Editing a minibinder against a Bacteroidia anti-sigma factor antagonist

The target was an anti-sigma factor antagonist from Bacteroidia: MLKTERVGDNLWRSTIEGTDRLNVTIAATIKEQLSEQLVNCGYNLVLDFQNIRFIDSTGIGVLISALKAARENNGNFQLANVNKEVFSLLSLMKLDKVFDFSK

The starting binder had 94 residues: GDEEIKEVAKEFIELYLEEGGIDDPEDLGELFDDFMEEKYKEKGITDEIDKAILFMHTFFEIAKYAKEEGLDDFLKVLGAFMKDKLEVYYAFFQ

Predicted starting complex, target first:
Amino acid sequence: MLKTERVGDNLWRSTIEGTDRLNVTIAATIKEQLSEQLVNCGYNLVLDFQNIRFIDSTGIGVLISALKAARENNGNFQLANVNKEVFSLLSLMKLDKVFDFSK
Amino acid sequence: GDEEIKEVAKEFIELYLEEGGIDDPEDLGELFDDFMEEKYKEKGITDEIDKAILFMHTFFEIAKYAKEEGLDDFLKVLGAFMKDKLEVYYAFFQ
């Protein structure tokens, strides 16, 4: 589930709630909701991982799709509050240089 | 597709064995990085997102193949490289 709120001038933050995993079980639901929020927020969005402890390849695919959509529409898609375990996985996959991270 | 990535994974394992087996996780990482740079060149991949996608899919296919083939020495080094999270990944990628 995504809970979205405005956090600045032309900046929104969506928090993933109700799960500690972004995986195959919820990926389709999150992908659909994230696509809606990207449009509604003008493709300038921070996705907050404060509740997420684990991600799989399906979950990473959702993030890549969001990044591509934002870039195609001259927007900015960022990840916030990514914990050390998830960040370590992203770094192993060379995605730490692909995504933009905020605090 | 999936069969092509399986062949690439086997190719990497053959390279690992030709190098005499690697005990150092950082050296394994460097070998894989160099291997993937050649694969990007062979496939004409220049976009950084597309590179990351191929890297990720190839990495996990290598891990899957090594597990299926019982390559214990390789899996030990890979586990150290992943800071012993390899079993967690197998649980998530069934």

The site was largely helical. The target offered hydrophobic side chains at Ile60, Ile64, Leu89, Leu92 and Met93, a loop carrying Phe54, and charges at Arg21, Lys68, Arg71, Glu85 and Lys94. The binder met them mainly with its third and fourth helices and its tail. All structures and binding effects here were computed, not measured. Each mutant was built on, and compared with, the best design so far, the incumbent.

Mutant 1. In this binder, M56L+K85Y sharply reduced predicted binding. The binder's Met56 had rested against target Ile60 and Met93, and its Lys85 had formed a salt bridge with target Glu85. The mutant had no reliable pose, so neither edit could be singled out.

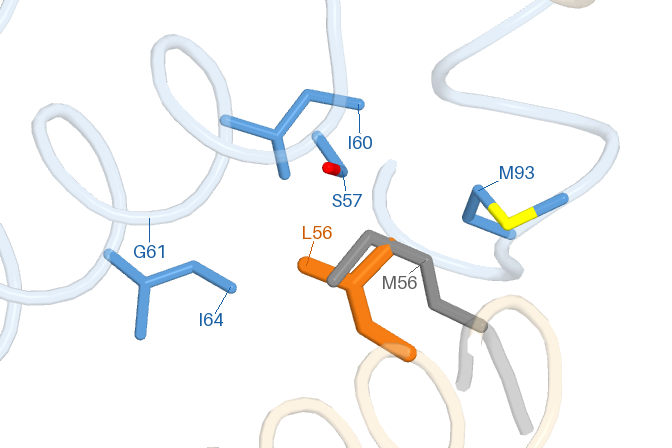
M56L near target Ile60, Ile64 and Met93, with the old side chain gray, the new one orange and target residues blue. These views use one predicted model apiece and draw its polar contacts as dashes; some don't hold up in repeat predictions, and the text doesn't count them.

Mutant 2. Once V88F+Y89I+F93Q was in the sequence, predicted affinity was about the same. In the binder's tail, position 88 traded target Phe54 for a patch including Ile60 and Leu89, while position 93 let go of target Asp56 and Ser57. Position 89 held no steady contact either way. Gains and losses may have cancelled, and the incumbent stayed.

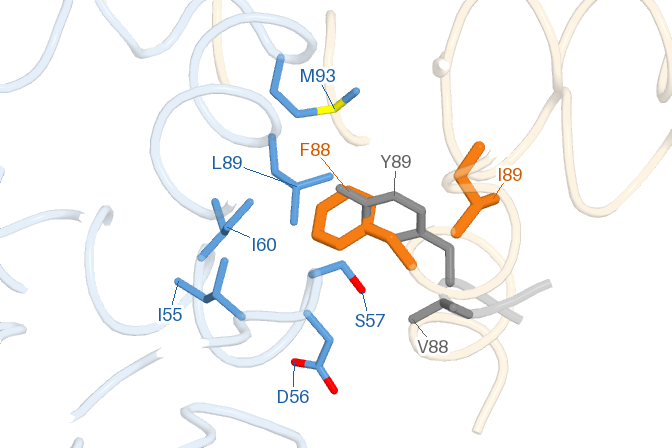
V88F+Y89I near target Ser57, Ile60 and Leu89, with the old binder laid onto the new pose.

Mutant 3. Variant F55Y+F60V+A91E was predicted to enhance affinity and became the incumbent. The binder's new Glu91 paired with target Arg21 and leaned on Phe54. On helix 3, Tyr55 kept target Met93 and Lys94, while the smaller Val60 gave up Met93. Binder Phe92 also gained a backbone hydrogen bond with target Ser57. A better-seated tail was a plausible cause, though no edit was isolated.

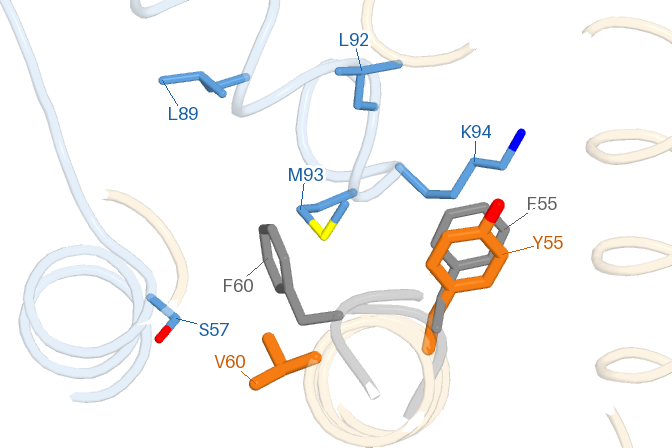
F55Y+F60V near target Ser57, Met93 and Lys94.

Mutant 4. M56F+A63Y+Q94N boosted predicted binding and was carried forward. Binder Phe56 kept methionine's contacts with target Ser57, Ile60 and Met93 and added Ile64, suggesting that a broad ring suited this hydrophobic surface. The terminal Asn94 hydrogen-bonded to target Asp56 and lay against Val24, both of which glutamine had only grazed. Position 63 remained without a steady contact.

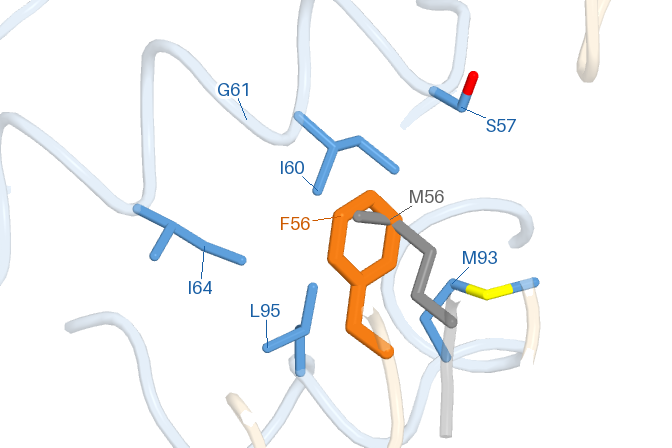
M56F among target Ser57, Ile60, Ile64 and Met93.

Mutant 5. With I49Q+F81L in place, predicted affinity was essentially unchanged, and the incumbent stayed. Binder Gln49 kept target Arg71 and Val98, adding Leu67 and a hydrogen bond to Arg71. On helix 4, Leu81 lost the ring's contact with target Leu92. Either both effects were small or they offset each other.

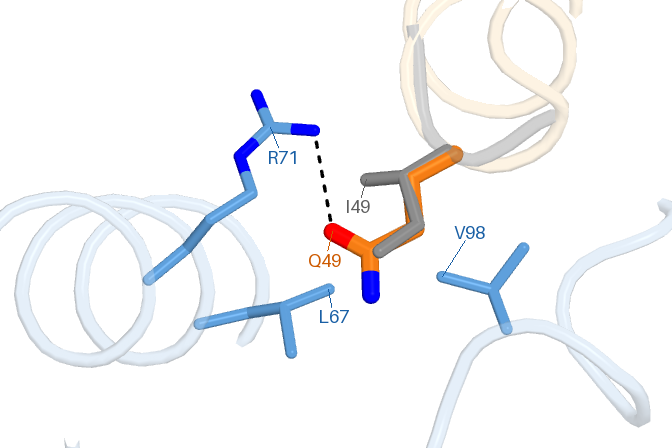
I49Q near target Leu67, Arg71 and Val98.

Mutant 6. Variant F59L+F92E was predicted to lower affinity greatly. Binder Phe92 had nestled among target Asp56, Ser57, Ile60, Leu89 and Met93, with its backbone bonded to Ser57. Glutamate kept none of this, probably because a charge fitted poorly in so greasy a spot. Binder Leu59 also only brushed target Met93, where phenylalanine had packed.

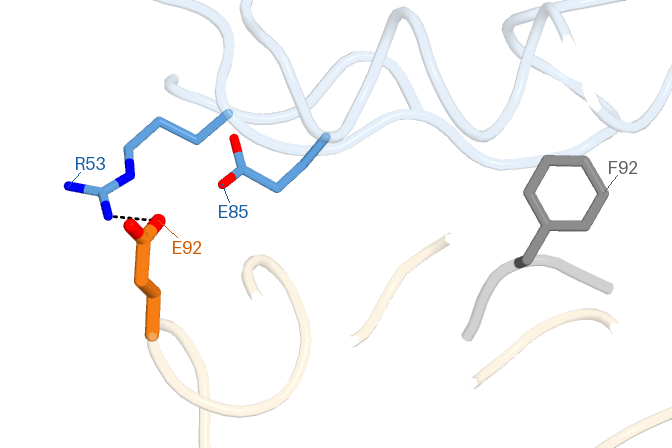
F92E with target Arg53 and Glu85, the old binder laid onto the new pose.

Mutant 7. K85E+E91D did not appreciably alter predicted binding and was set aside. Binder position 85 lost only glancing contacts with target Ser88 and Leu92. The shorter Asp91 kept target Phe54 but dropped the salt bridge to Arg21, suggesting that this bridge was dispensable.

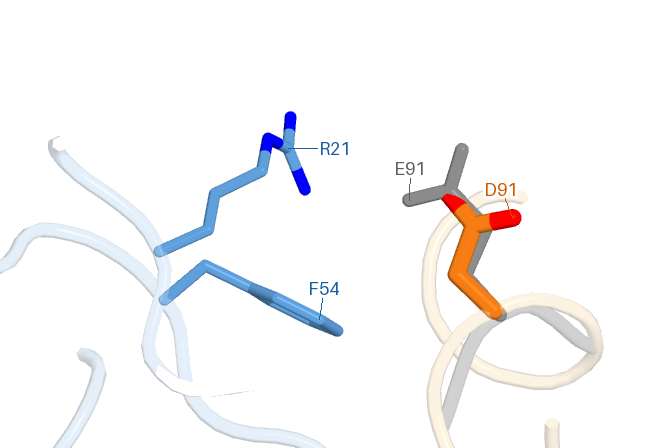
E91D beside target Arg21 and Phe54.

Mutant 8. Once D33V+F93Y was introduced, predicted affinity was lower. On binder helix 2, valine could not replace aspartate's salt bridge with target Lys94. In the tail, Tyr93 lost a faint touch on target Ser57, and neighboring Phe92 lost a hydrogen bond to that serine. Either region could have accounted for the decline.

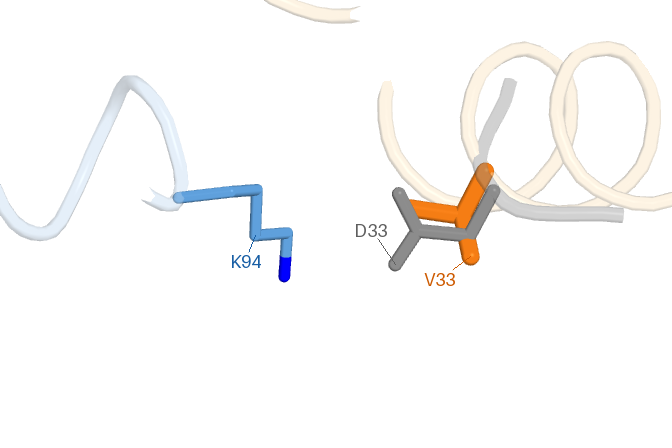
D33V beside target Lys94.

Mutant 9. Variant I49V+E91S was predicted to preserve affinity, leaving the incumbent in place. Binder Val49 still reached target Arg71 and Val98. Ser91 gave up target Arg21 and merely skimmed Phe54 and Asp56, another sign that the binder did not depend on Glu91.

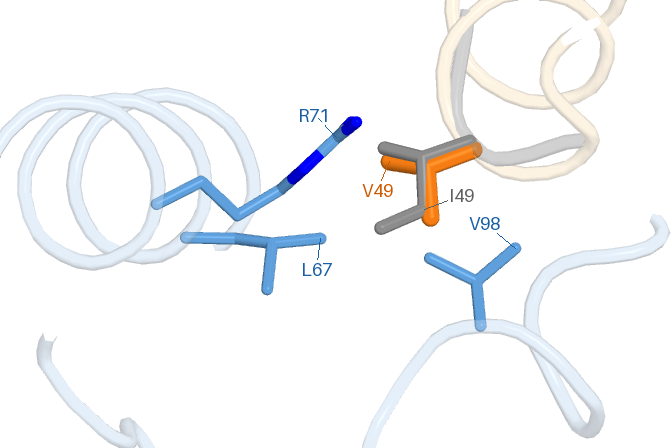
I49V near target Leu67, Arg71 and Val98.

Mutant 10. In this binder, D33E+Y55V+E91R reduced predicted binding. Binder Glu33 kept its negative charge yet lost target Lys94, and Val55 reached neither Met93 nor Lys94. Binder Arg91 still lay on target Phe54 but put a positive charge beside Arg21. Lost packing, lost pairing and repulsion were all plausible contributors.

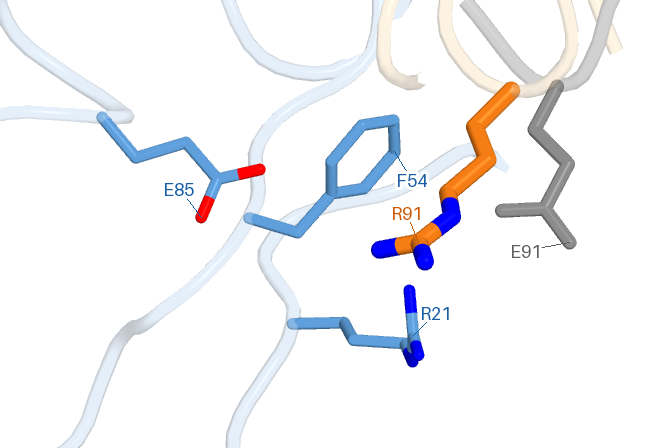
E91R near target Arg21, Phe54 and Glu85.

Mutant 11. With I53Y+V60Y+F93T in the sequence, predicted affinity was lower. Binder Tyr53 kept target Ile64 but lost Lys68, while Tyr60 and Thr93 both settled against target Ser57. The pose shifted, exchanging several contacts and losing those with target Val98 from binder Ile49 and Leu92 from binder Phe81. Added bulk on helix 3 may have forced the move.

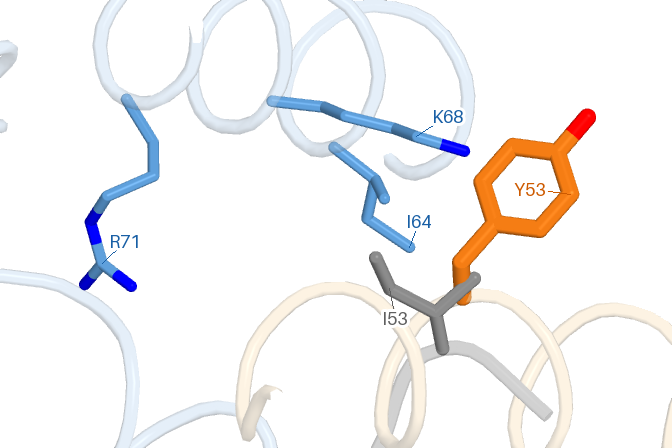
I53Y near target Ile64, Lys68 and Arg71.

Mutant 12. Variant L86A+V88A was predicted to enhance affinity and became the incumbent. Binder Ala86 kept leucine's contact with target Leu89. Where valine had only grazed target Phe54, Ala88 packed against both Phe54 and Glu85 and hydrogen-bonded to Glu85 through its backbone. Trimming the pair may have let the loop lie closer.

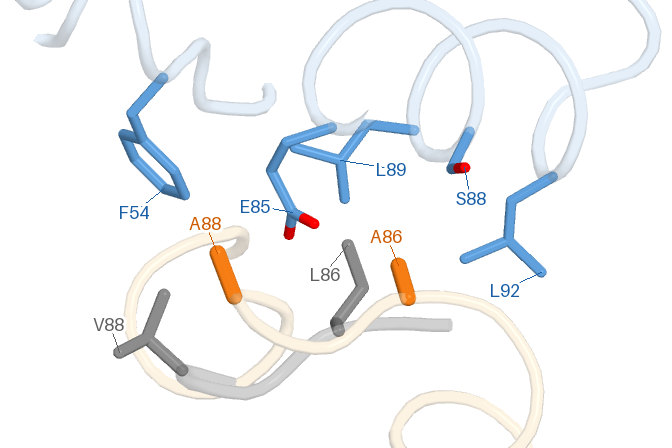
L86A+V88A near target Phe54, Glu85 and Leu89.

Mutant 13. I49L+A52S+I53V left predicted binding about where it was, and the incumbent stayed. Binder Leu49 added target Leu67, and Ser52 exchanged Val98 for Leu95 and a hydrogen bond to the Lys94 backbone. Binder Val53 lost target Ile64, and binder Asp47 and Asp50 lost their bridges to target Arg71. The trade appeared even.

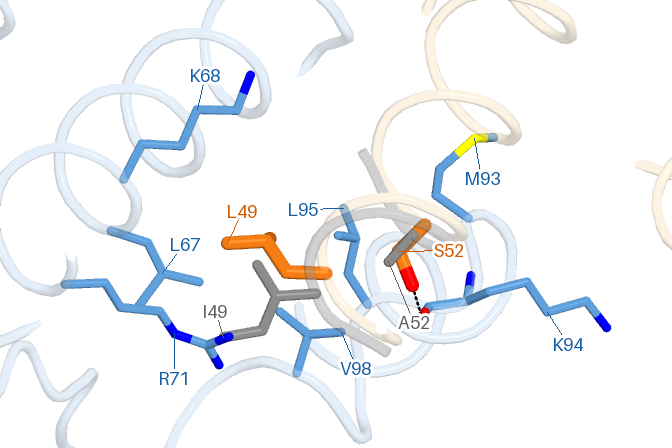
I49L+A52S near target Leu67, Arg71, Lys94, Leu95 and Val98.

Mutant 14. Once A52W+A88L+F92W was in place, predicted affinity was far lower. Binder Trp52 added target Lys94 to its Val98 contact, but Leu88 lost target Glu85. Trp92 kept the backbone bonds to target Ser57 while losing Asp56 and Met93. Packing also fell away elsewhere, suggesting that the enlarged side chains together spoiled the fit.

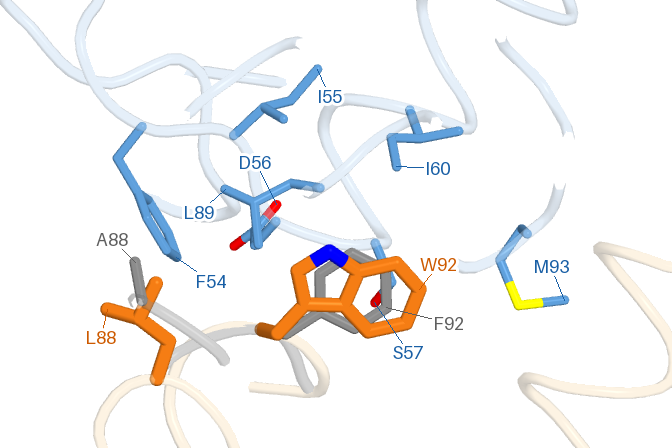
F92W+A88L near target Phe54, Ser57, Ile60, Leu89 and Met93.

Mutant 15. Variant I53V+K85E was predicted to preserve affinity and was not retained. Binder Val53 held target Ile64 but not Lys68, and position 85 lost target Leu92. Both substitutions had now been tolerated twice, suggesting some latitude at these positions.

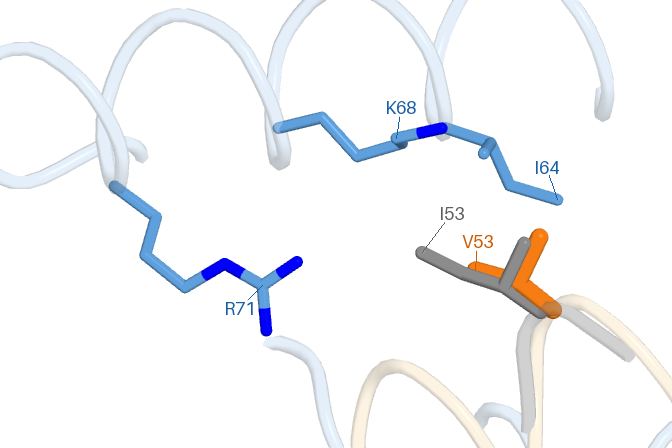
I53V near target Ile64, Lys68 and Arg71.

Mutant 16. I49Y+A52L+A88N reduced predicted binding. Binder Tyr49 added target Leu67 and Leu52 added Lys97, but Asn88 lost target Phe54 and Glu85. The binder's salt bridges to target Arg71 also disappeared. Since mutant 13 had tolerated that loss, crowding at position 52 or the loosened loop seemed likelier causes.

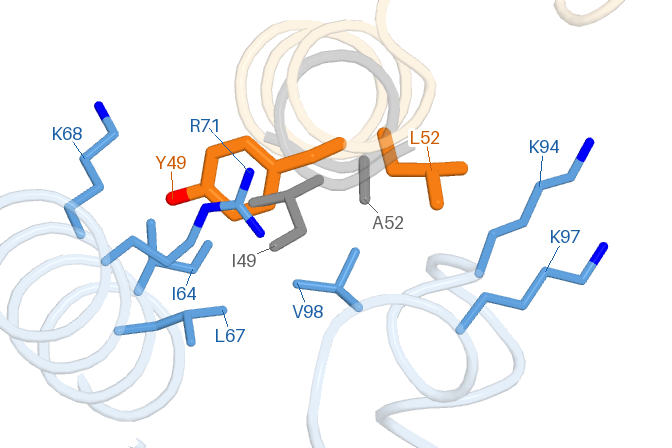
I49Y+A52L near target Leu67, Arg71, Lys97 and Val98.

Mutant 17. With A52M+Y55F in the sequence, predicted affinity was far lower. Binder Met52 reached target Lys94 as well as Val98, while Phe55 kept Lys94 but lost Met93. Methionine may have crowded its neighbor off that residue, though such modest contact changes did not fully explain the fall.

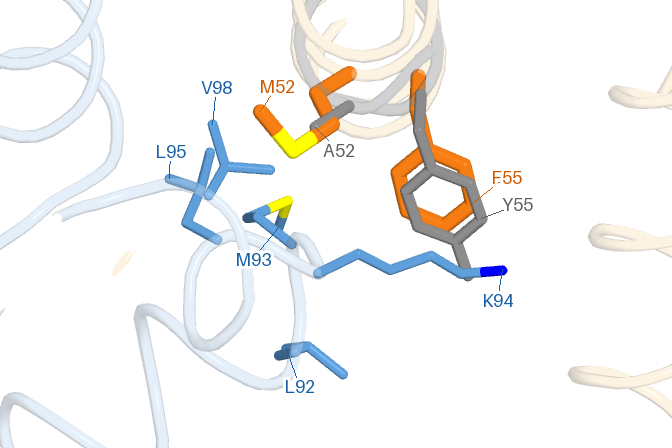
A52M+Y55F near target Met93, Lys94 and Val98.

Mutant 18. Variant I49E+Y55L was predicted to lower affinity greatly. Binder Glu49 kept its packing and gained a salt bridge with target Arg71, and Leu55 still touched target Met93 and Lys94. Only binder Ala52's contact with target Val98 disappeared, so the contacts left this result largely unexplained.

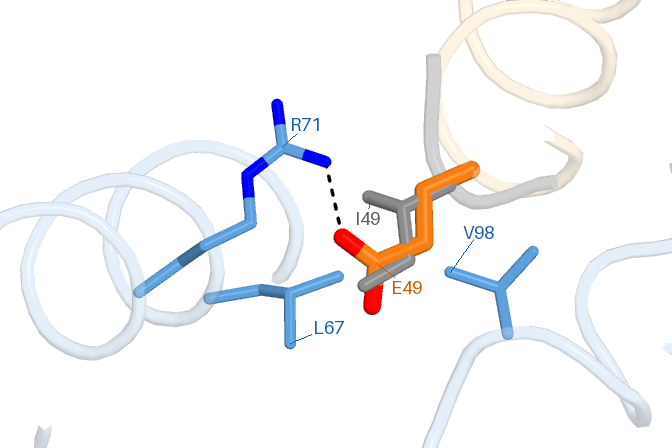
I49E near target Leu67, Arg71 and Val98.

The best design was mutant 12, which carried F55Y+M56F+F60V+A63Y+L86A+V88A+A91E+Q94N. It had a confidently modelled interface and was predicted to bind far better than the start.

Its sequence was: GDEEIKEVAKEFIELYLEEGGIDDPEDLGELFDDFMEEKYKEKGITDEIDKAILYFHTFVEIYKYAKEEGLDDFLKVLGAFMKDKAEAYYEFFN

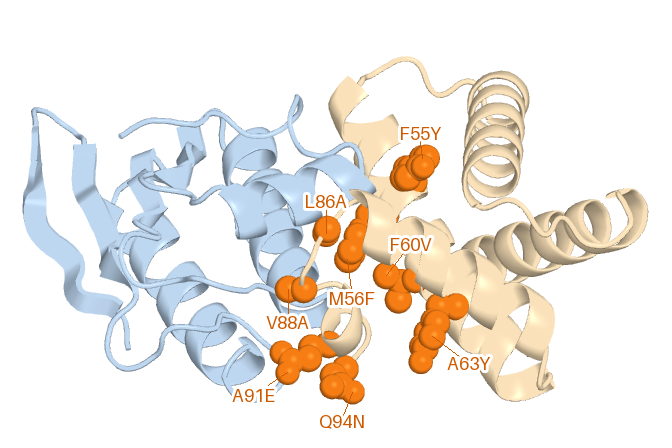
The final complex, with the target pale blue, the binder pale orange and side chains that differ from the start as orange spheres.

What did this target want? Because edits came in groups, each preference was an inference. The predictions favored aromatic cover for target Met93 and nearby Ile60, supplied by binder Tyr55, Phe56, Phe59 and Phe92, with Phe92 also bonding to target Ser57 through its backbone. They favored small residues at binder positions 52, 86 and 88, although phenylalanine had been tolerated at 88 in an earlier tail, and Asp33 opposite target Lys94. Binder position 53 accepted isoleucine or valine, 49 accepted several uncharged side chains of moderate size, and 85 and 91 were forgiving.

The predictions argued against bulk at binder positions 52 and 53, replacing Tyr55 or Phe92, leucine at 56, and a positive charge facing target Arg21. Overall, they favored a close fit around the target's hydrophobic patch more consistently than extra salt bridges at its rim.